Mutating a minibinder against an Agromyces oxidoreductase

The binder covered a largely nonpolar patch of the target, formed by helical segments and bordered by a loop bearing acidic side chains. The target was a TIGR03667 family PPOX class F420-dependent oxidoreductase from Agromyces, and the binder was an 83-residue miniprotein.

Target sequence: MTDELRLSDRVRERLAREETIWLTTVNRHGTPVPTPVWFVWSDGELMLLSKPDTPKLANLARNPRTALHFNTDAEGDDVAVFTGSARIGEIGDAPEWTAYAVKYAAAIVRIGYTAERYIAEYSVPVRVEVERVRAW

Starting binder: SKIMSPEAREAARRKRIEQTMEFLKVLIRKFVEKKMPGSDPKAVQKVIDEHVKARRKIVEKIRKIRFDKAAAKAEAEAAAEAN

Computed backbone of the complex, before any changes:
Amino acid sequence: MTDELRLSDRVRERLAREETIWLTTVNRHGTPVPTPVWFVWSDGELMLLSKPDTPKLANLARNPRTALHFNTDAEGDDVAVFTGSARIGEIGDAPEWTAYAVKYAAAIVRIGYTAERYIAEYSVPVRVEVERVRAW
Amino acid sequence: SKIMSPEAREAARRKRIEQTMEFLKVLIRKFVEKKMPGSDPKAVQKVIDEHVKARRKIVEKIRKIRFDKAAAKAEAEAAAEAN
């Protein structure tokens, strides 16, 4: 049985348009550690690409529970917080690669990468199945 | 305010499509090679080319929708400023 998330139009727009979201993972000492990541949204999941051997991957391998949140506006409004469970995957197993390419190809060039270099370095996809959304 | 000519807007749109396709070509090659280990390289390349062609159609559709949406927003903002 699958529960479907109910997302407002505003949250759907932010998931499509915004590039950076904070991913919070839990380290070996139980400390939550936020880090900014690029992401795509598809069918109840977020996907991000990570370099290998990073703290976020070690944390998620140990504890797949995670939270994500967008920045608020300057007044602390426009809040969106997501919680769920992550899994670490391999390149080539997800159709959302087109969405990732559409969203970030220009930005990848702008920060000085070729496509080949970026994919070689950010070679570890992480998928978060979102279970709850809190937004206001 | 900065206003791009129709020619400049079309060039920017095509540039975005090509940047997107360069990224996807790398991914598509990795996918196809993983699924066809040990296959004849010419057969592998043919499958890659077919995927690239199909993905380009999808990317062009997506970029057109985004382009049309941005043009509609700009028109609405210009009308609001005129009042």

All structures and binding outcomes here were predicted by computer, and none was measured.

The binder's first helix supplied most of the starting interface. Its F23 sat among target Y100, A101, I108, A115, Y118 and I119, flanked by binder T20, L24, V26 and L27, while F31 and K34 reached the target's loop. From the second helix, R55 hydrogen-bonded to target T98 and I62 rested on target V102. Each mutant was made from, and compared with, the best binder so far, called the working design.

Mutant 1. R55N/R66F was predicted to weaken binding. The short asparagine lost the hydrogen bond to target T98 and only grazed it. The new phenylalanine lay against target V102 more fully than arginine had, but any benefit apparently fell short of the cost.

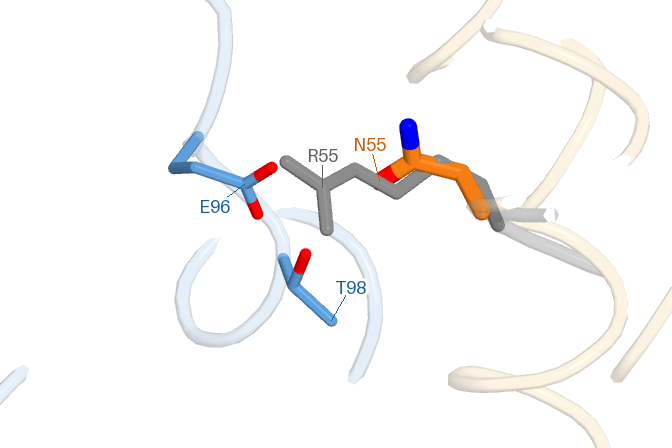
R55N beside target E96 and T98, with the old side chain gray, the new one orange and target residues blue. Throughout, dashed lines are the polar contacts of just the one model drawn; the text follows the consensus of the predictions, so the two can differ.

Mutant 2. T20F/F31Y greatly weakened predicted binding. F20 kept threonine's contacts with target A101 and V102 and added A105, Y31 stayed on target G92, and binder R55 picked up target P95. These added contacts did not explain the loss, though a ring may be too bulky where threonine sat close to the target helix.

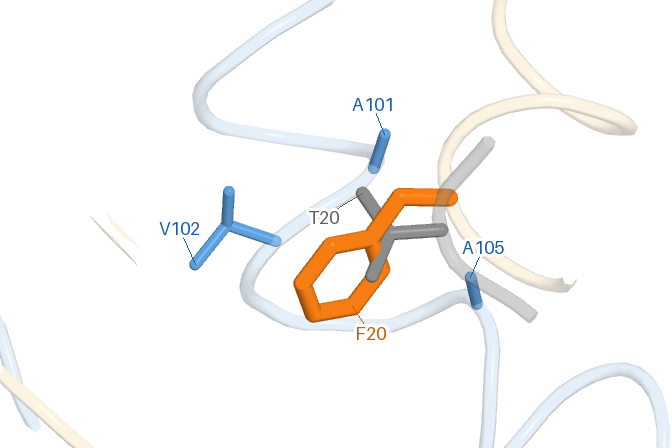
T20F with target A101, V102 and A105.

Mutant 3. Binding was predicted to weaken with Q19F/R55Q. F19 extended its contact from target A106 to A105, Q55 still hydrogen-bonded to target T98, and binder V59 met target V102. The contacts offered no clear cause, but keeping that hydrogen bond was not enough here.

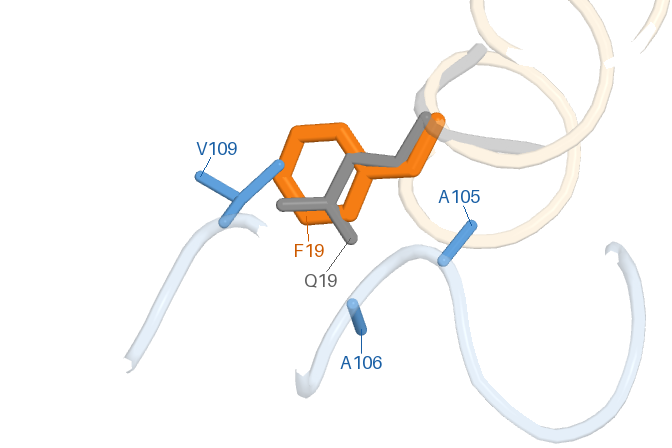
Q19F with target A105, A106 and V109.

Mutant 4. S5T/R55S was predicted to weaken binding. Binder position 5, in a loop, had no stable contact with the target before or after. Serine at 55 no longer reached target T98, making the loss of the long arginine the likelier cause.

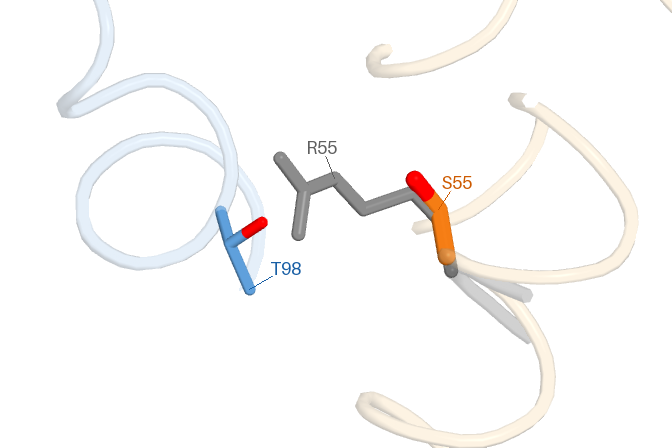
R55S with target T98.

Mutant 5. F31T/K34N left predicted binding about the same. T31 stayed on target G92 and added packing and a backbone hydrogen bond with D93, while binder R55 settled against target T98. N34 gave up the salt bridge to target E90, so gains and losses may have cancelled. The mutations were not kept.

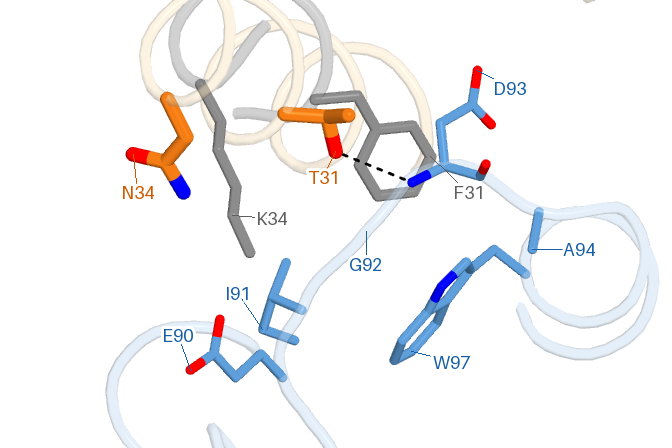
F31T/K34N with target E90, I91, G92 and D93.

Mutant 6. For F31W/R55L, the prediction was weaker binding. Tryptophan remained on target G92 and added a hydrogen bond to its backbone. Leucine, whose side chain cannot hydrogen-bond, only brushed target T98, a loss that may have outweighed the new bond.

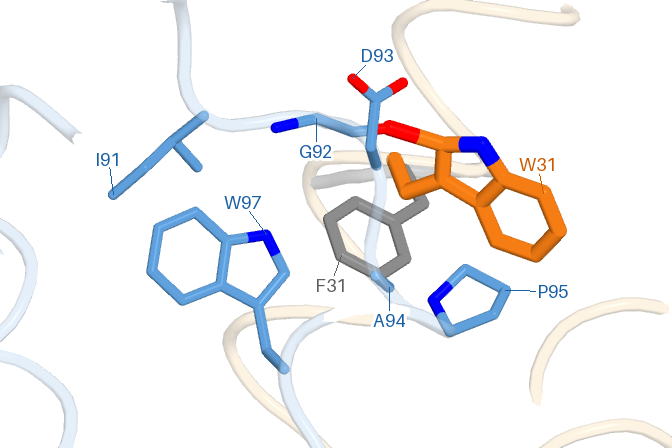
F31W with target I91, G92, D93 and W97.

Mutant 7. R16M/F23R was predicted to weaken binding severely. The mutant could not be placed reliably on the target, so its contacts were unknown. Binder R16 had touched target A106 at the edge, whereas F23 had filled the nonpolar centre, where burying a charge was probably the greater harm.

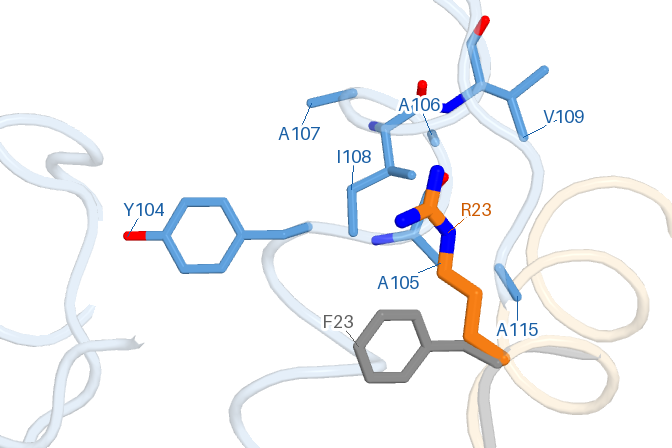
F23R laid onto the earlier design's pose, near target A105, I108 and A115.

Mutant 8. Predicted binding weakened sharply with F23W/K30E. No dependable bound arrangement emerged. Tryptophan may have been too large for the space F23 occupied, and glutamate replaced a lysine lying on target I119 with a negative charge near an already acidic surface. Either could have been responsible.

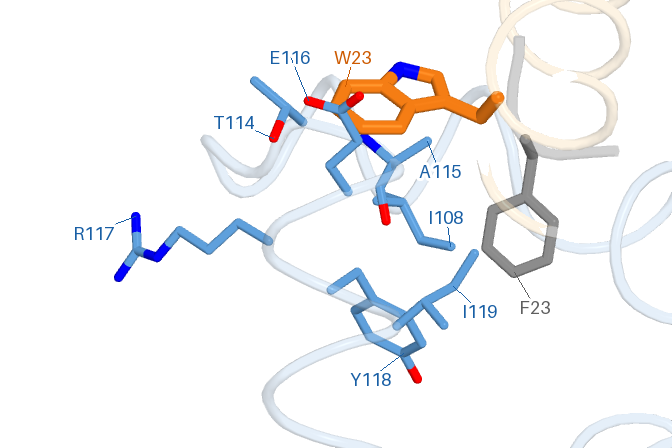
F23W laid onto the earlier design's pose, near target I108, A115, Y118 and I119.

Mutant 9. L27F/F31K was predicted to weaken binding. F27 kept leucine's contacts with target I91 and W97 but exchanged I119 for G92. K31 scarcely reached target G92, where the ring had rested, suggesting a poorer nonpolar fit along the loop.

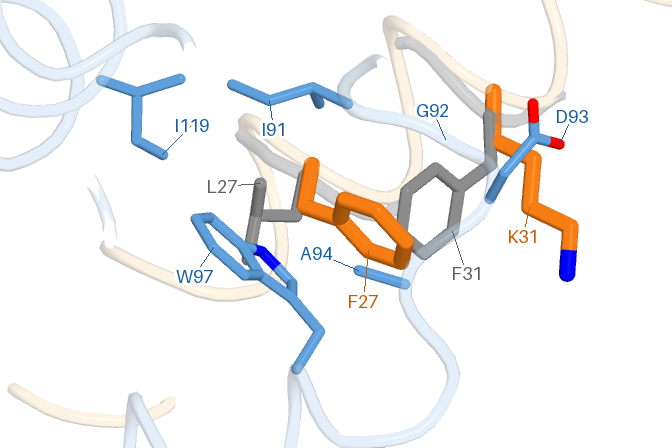
L27F/F31K with target I91, G92, W97 and I119.

Mutant 10. T20F/R55Q weakened modelled binding by a wide margin. With no reliable placement, the fate of the old contacts with target T98, A101 and V102 was unknown. Both mutants containing T20F suffered large losses, while R55Q had cost less with another partner, which pointed to bulk at binder position 20.

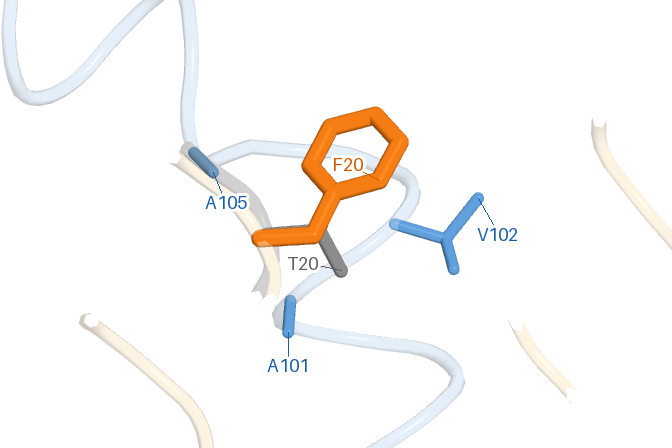
T20F with target A101, V102 and A105.

Mutant 11. F31I/R63L was predicted to strengthen binding greatly. Where phenylalanine had met only target G92, isoleucine lay along I91, G92 and D93. Binder K35 formed a salt bridge with target D93, although L27 lost target I119. Position 63 only skimmed target V102 before and after, so a compact, branched side chain fitting the loop seemed the likelier explanation, though neither mutation was tested alone. This mutant replaced the starting binder as the working design.

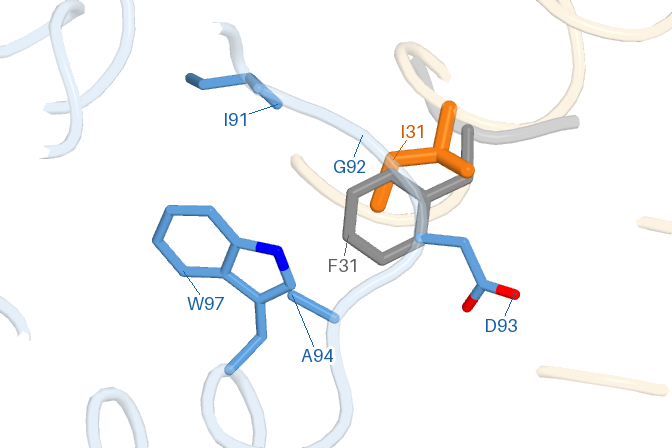
F31I with target I91, G92 and D93.

Mutant 12. With L24R/L27Q, binding was predicted to be far weaker. Binder L24 had covered target T98 and A101, and L27 had covered I91 and W97. The mutant had no trustworthy bound position, plausibly because charged and polar groups are costly to bury on that surface.

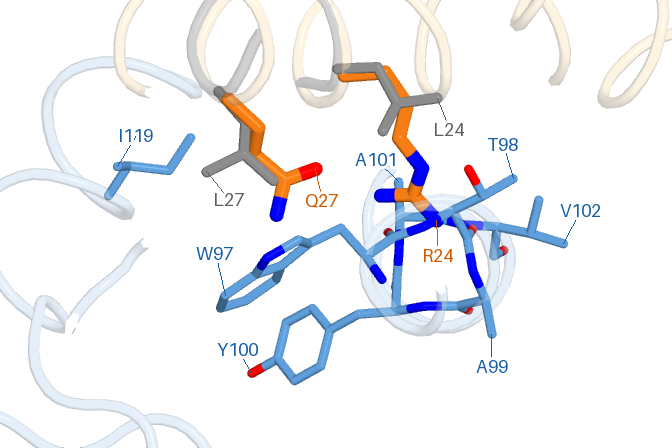
L24R/L27Q laid onto the earlier design's pose, near target W97, T98, A101 and I119.

Mutant 13. I31Y/R55D weakened predicted binding. Tyrosine kept target G92 and D93 but lost I91, and the salt bridge from binder K35 disappeared, although L27 regained target I119. Aspartate lost the hydrogen bond to target T98 and may also have been repelled by nearby acidic residues.

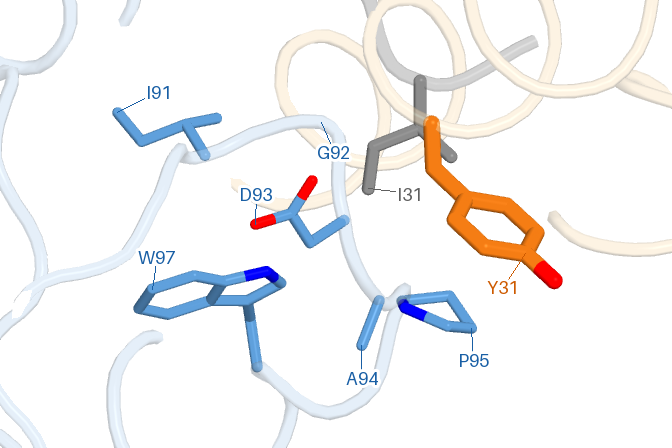
I31Y with target I91, G92, D93 and W97.

Mutant 14. A large weakening of binding was predicted for L27T/K35E. The complex could not be modelled with confidence. Threonine was probably too small to replace leucine against target I91 and W97, and glutamate put a like charge where lysine had paired with target D93.

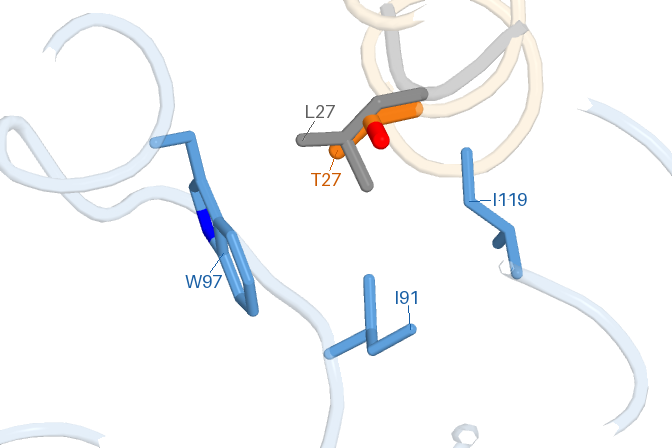
L27T laid onto the earlier design's pose, near target I91, W97 and I119.

Mutant 15. K15L/L63W was predicted to strengthen binding. Tryptophan lay against target V102, which leucine had hardly reached. Binder L24, R55 and R66 gained packing with target W97, T98 and V102 respectively, while the K35 salt bridge was lost. Position 15 made no lasting contact in either form, so the larger ring probably helped by closing a gap, though an indirect effect of L15 remained possible. This became the working design.

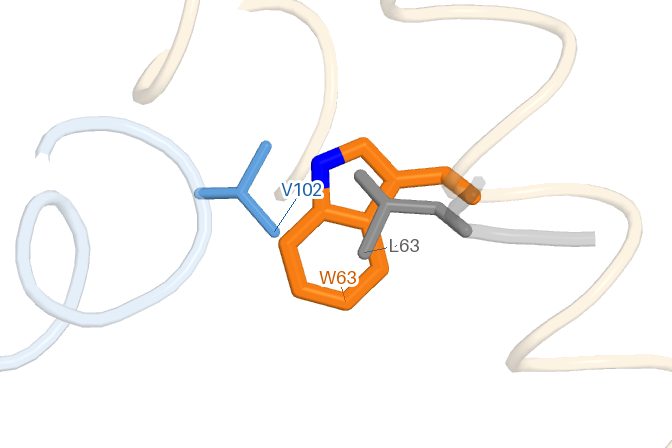
L63W with target V102.

Mutant 16. I3V/S39K made little difference to predicted binding. Both positions lay in binder loops and had no persistent contact with the target before or after. The working design was retained.

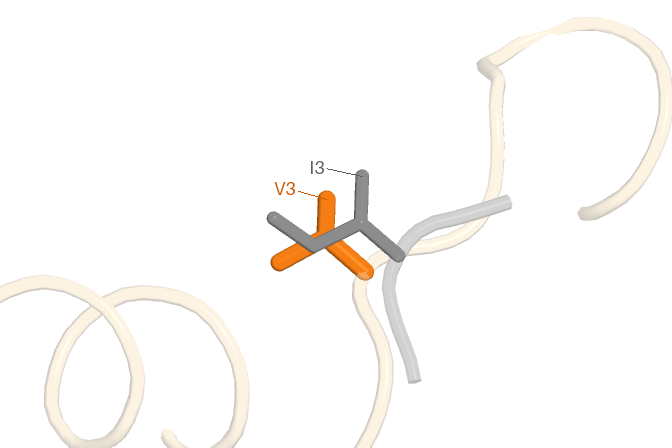
I3V, with no target residue near enough to draw.

Mutant 17. Predicted binding was essentially unchanged by P37K/A54K. Neither the loop proline nor the second-helix alanine had engaged the target steadily, and the lysines did not either. They were not carried forward.

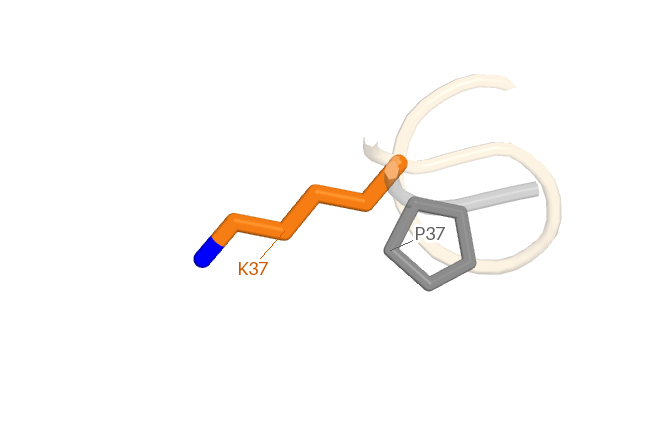
P37K, with no target residue near enough to draw.

The best design overall was mutant 15, which carried K15L/F31I/R63W relative to the start. It was predicted to bind far more strongly than the starting binder, with a confidently modelled interface.

Final binder: SKIMSPEAREAARRLRIEQTMEFLKVLIRKIVEKKMPGSDPKAVQKVIDEHVKARRKIVEKIWKIRFDKAAAKAEAEAAAEAN

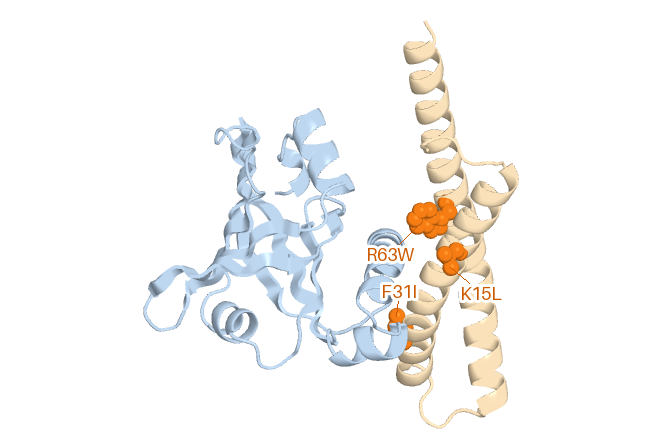
The final complex, with the target pale blue, the binder pale orange and side chains that differ from the start as orange spheres.

For this target, the predictions favored a helix with a closely fitted nonpolar face: phenylalanine at binder position 23 in the central hollow, leucines at 24 and 27 around target W97, and V26 and K30 against target I119. They preferred a small residue such as threonine at 20, and isoleucine at 31 against the loop at target G92, with K34 pairing with target E90 nearby. On the second helix they favored arginine at 55 reaching target T98, and tryptophan at 63 joining I62 and R66 around target V102.

Because mutations came in pairs, these preferences for single positions were inferences. The predictions argued against extra bulk at 20 or 23, charged or polar residues at 23, 24 or 27, and glutamate at 30 or 35. They also argued against replacing R55, since every mutant that did so was predicted to bind more weakly.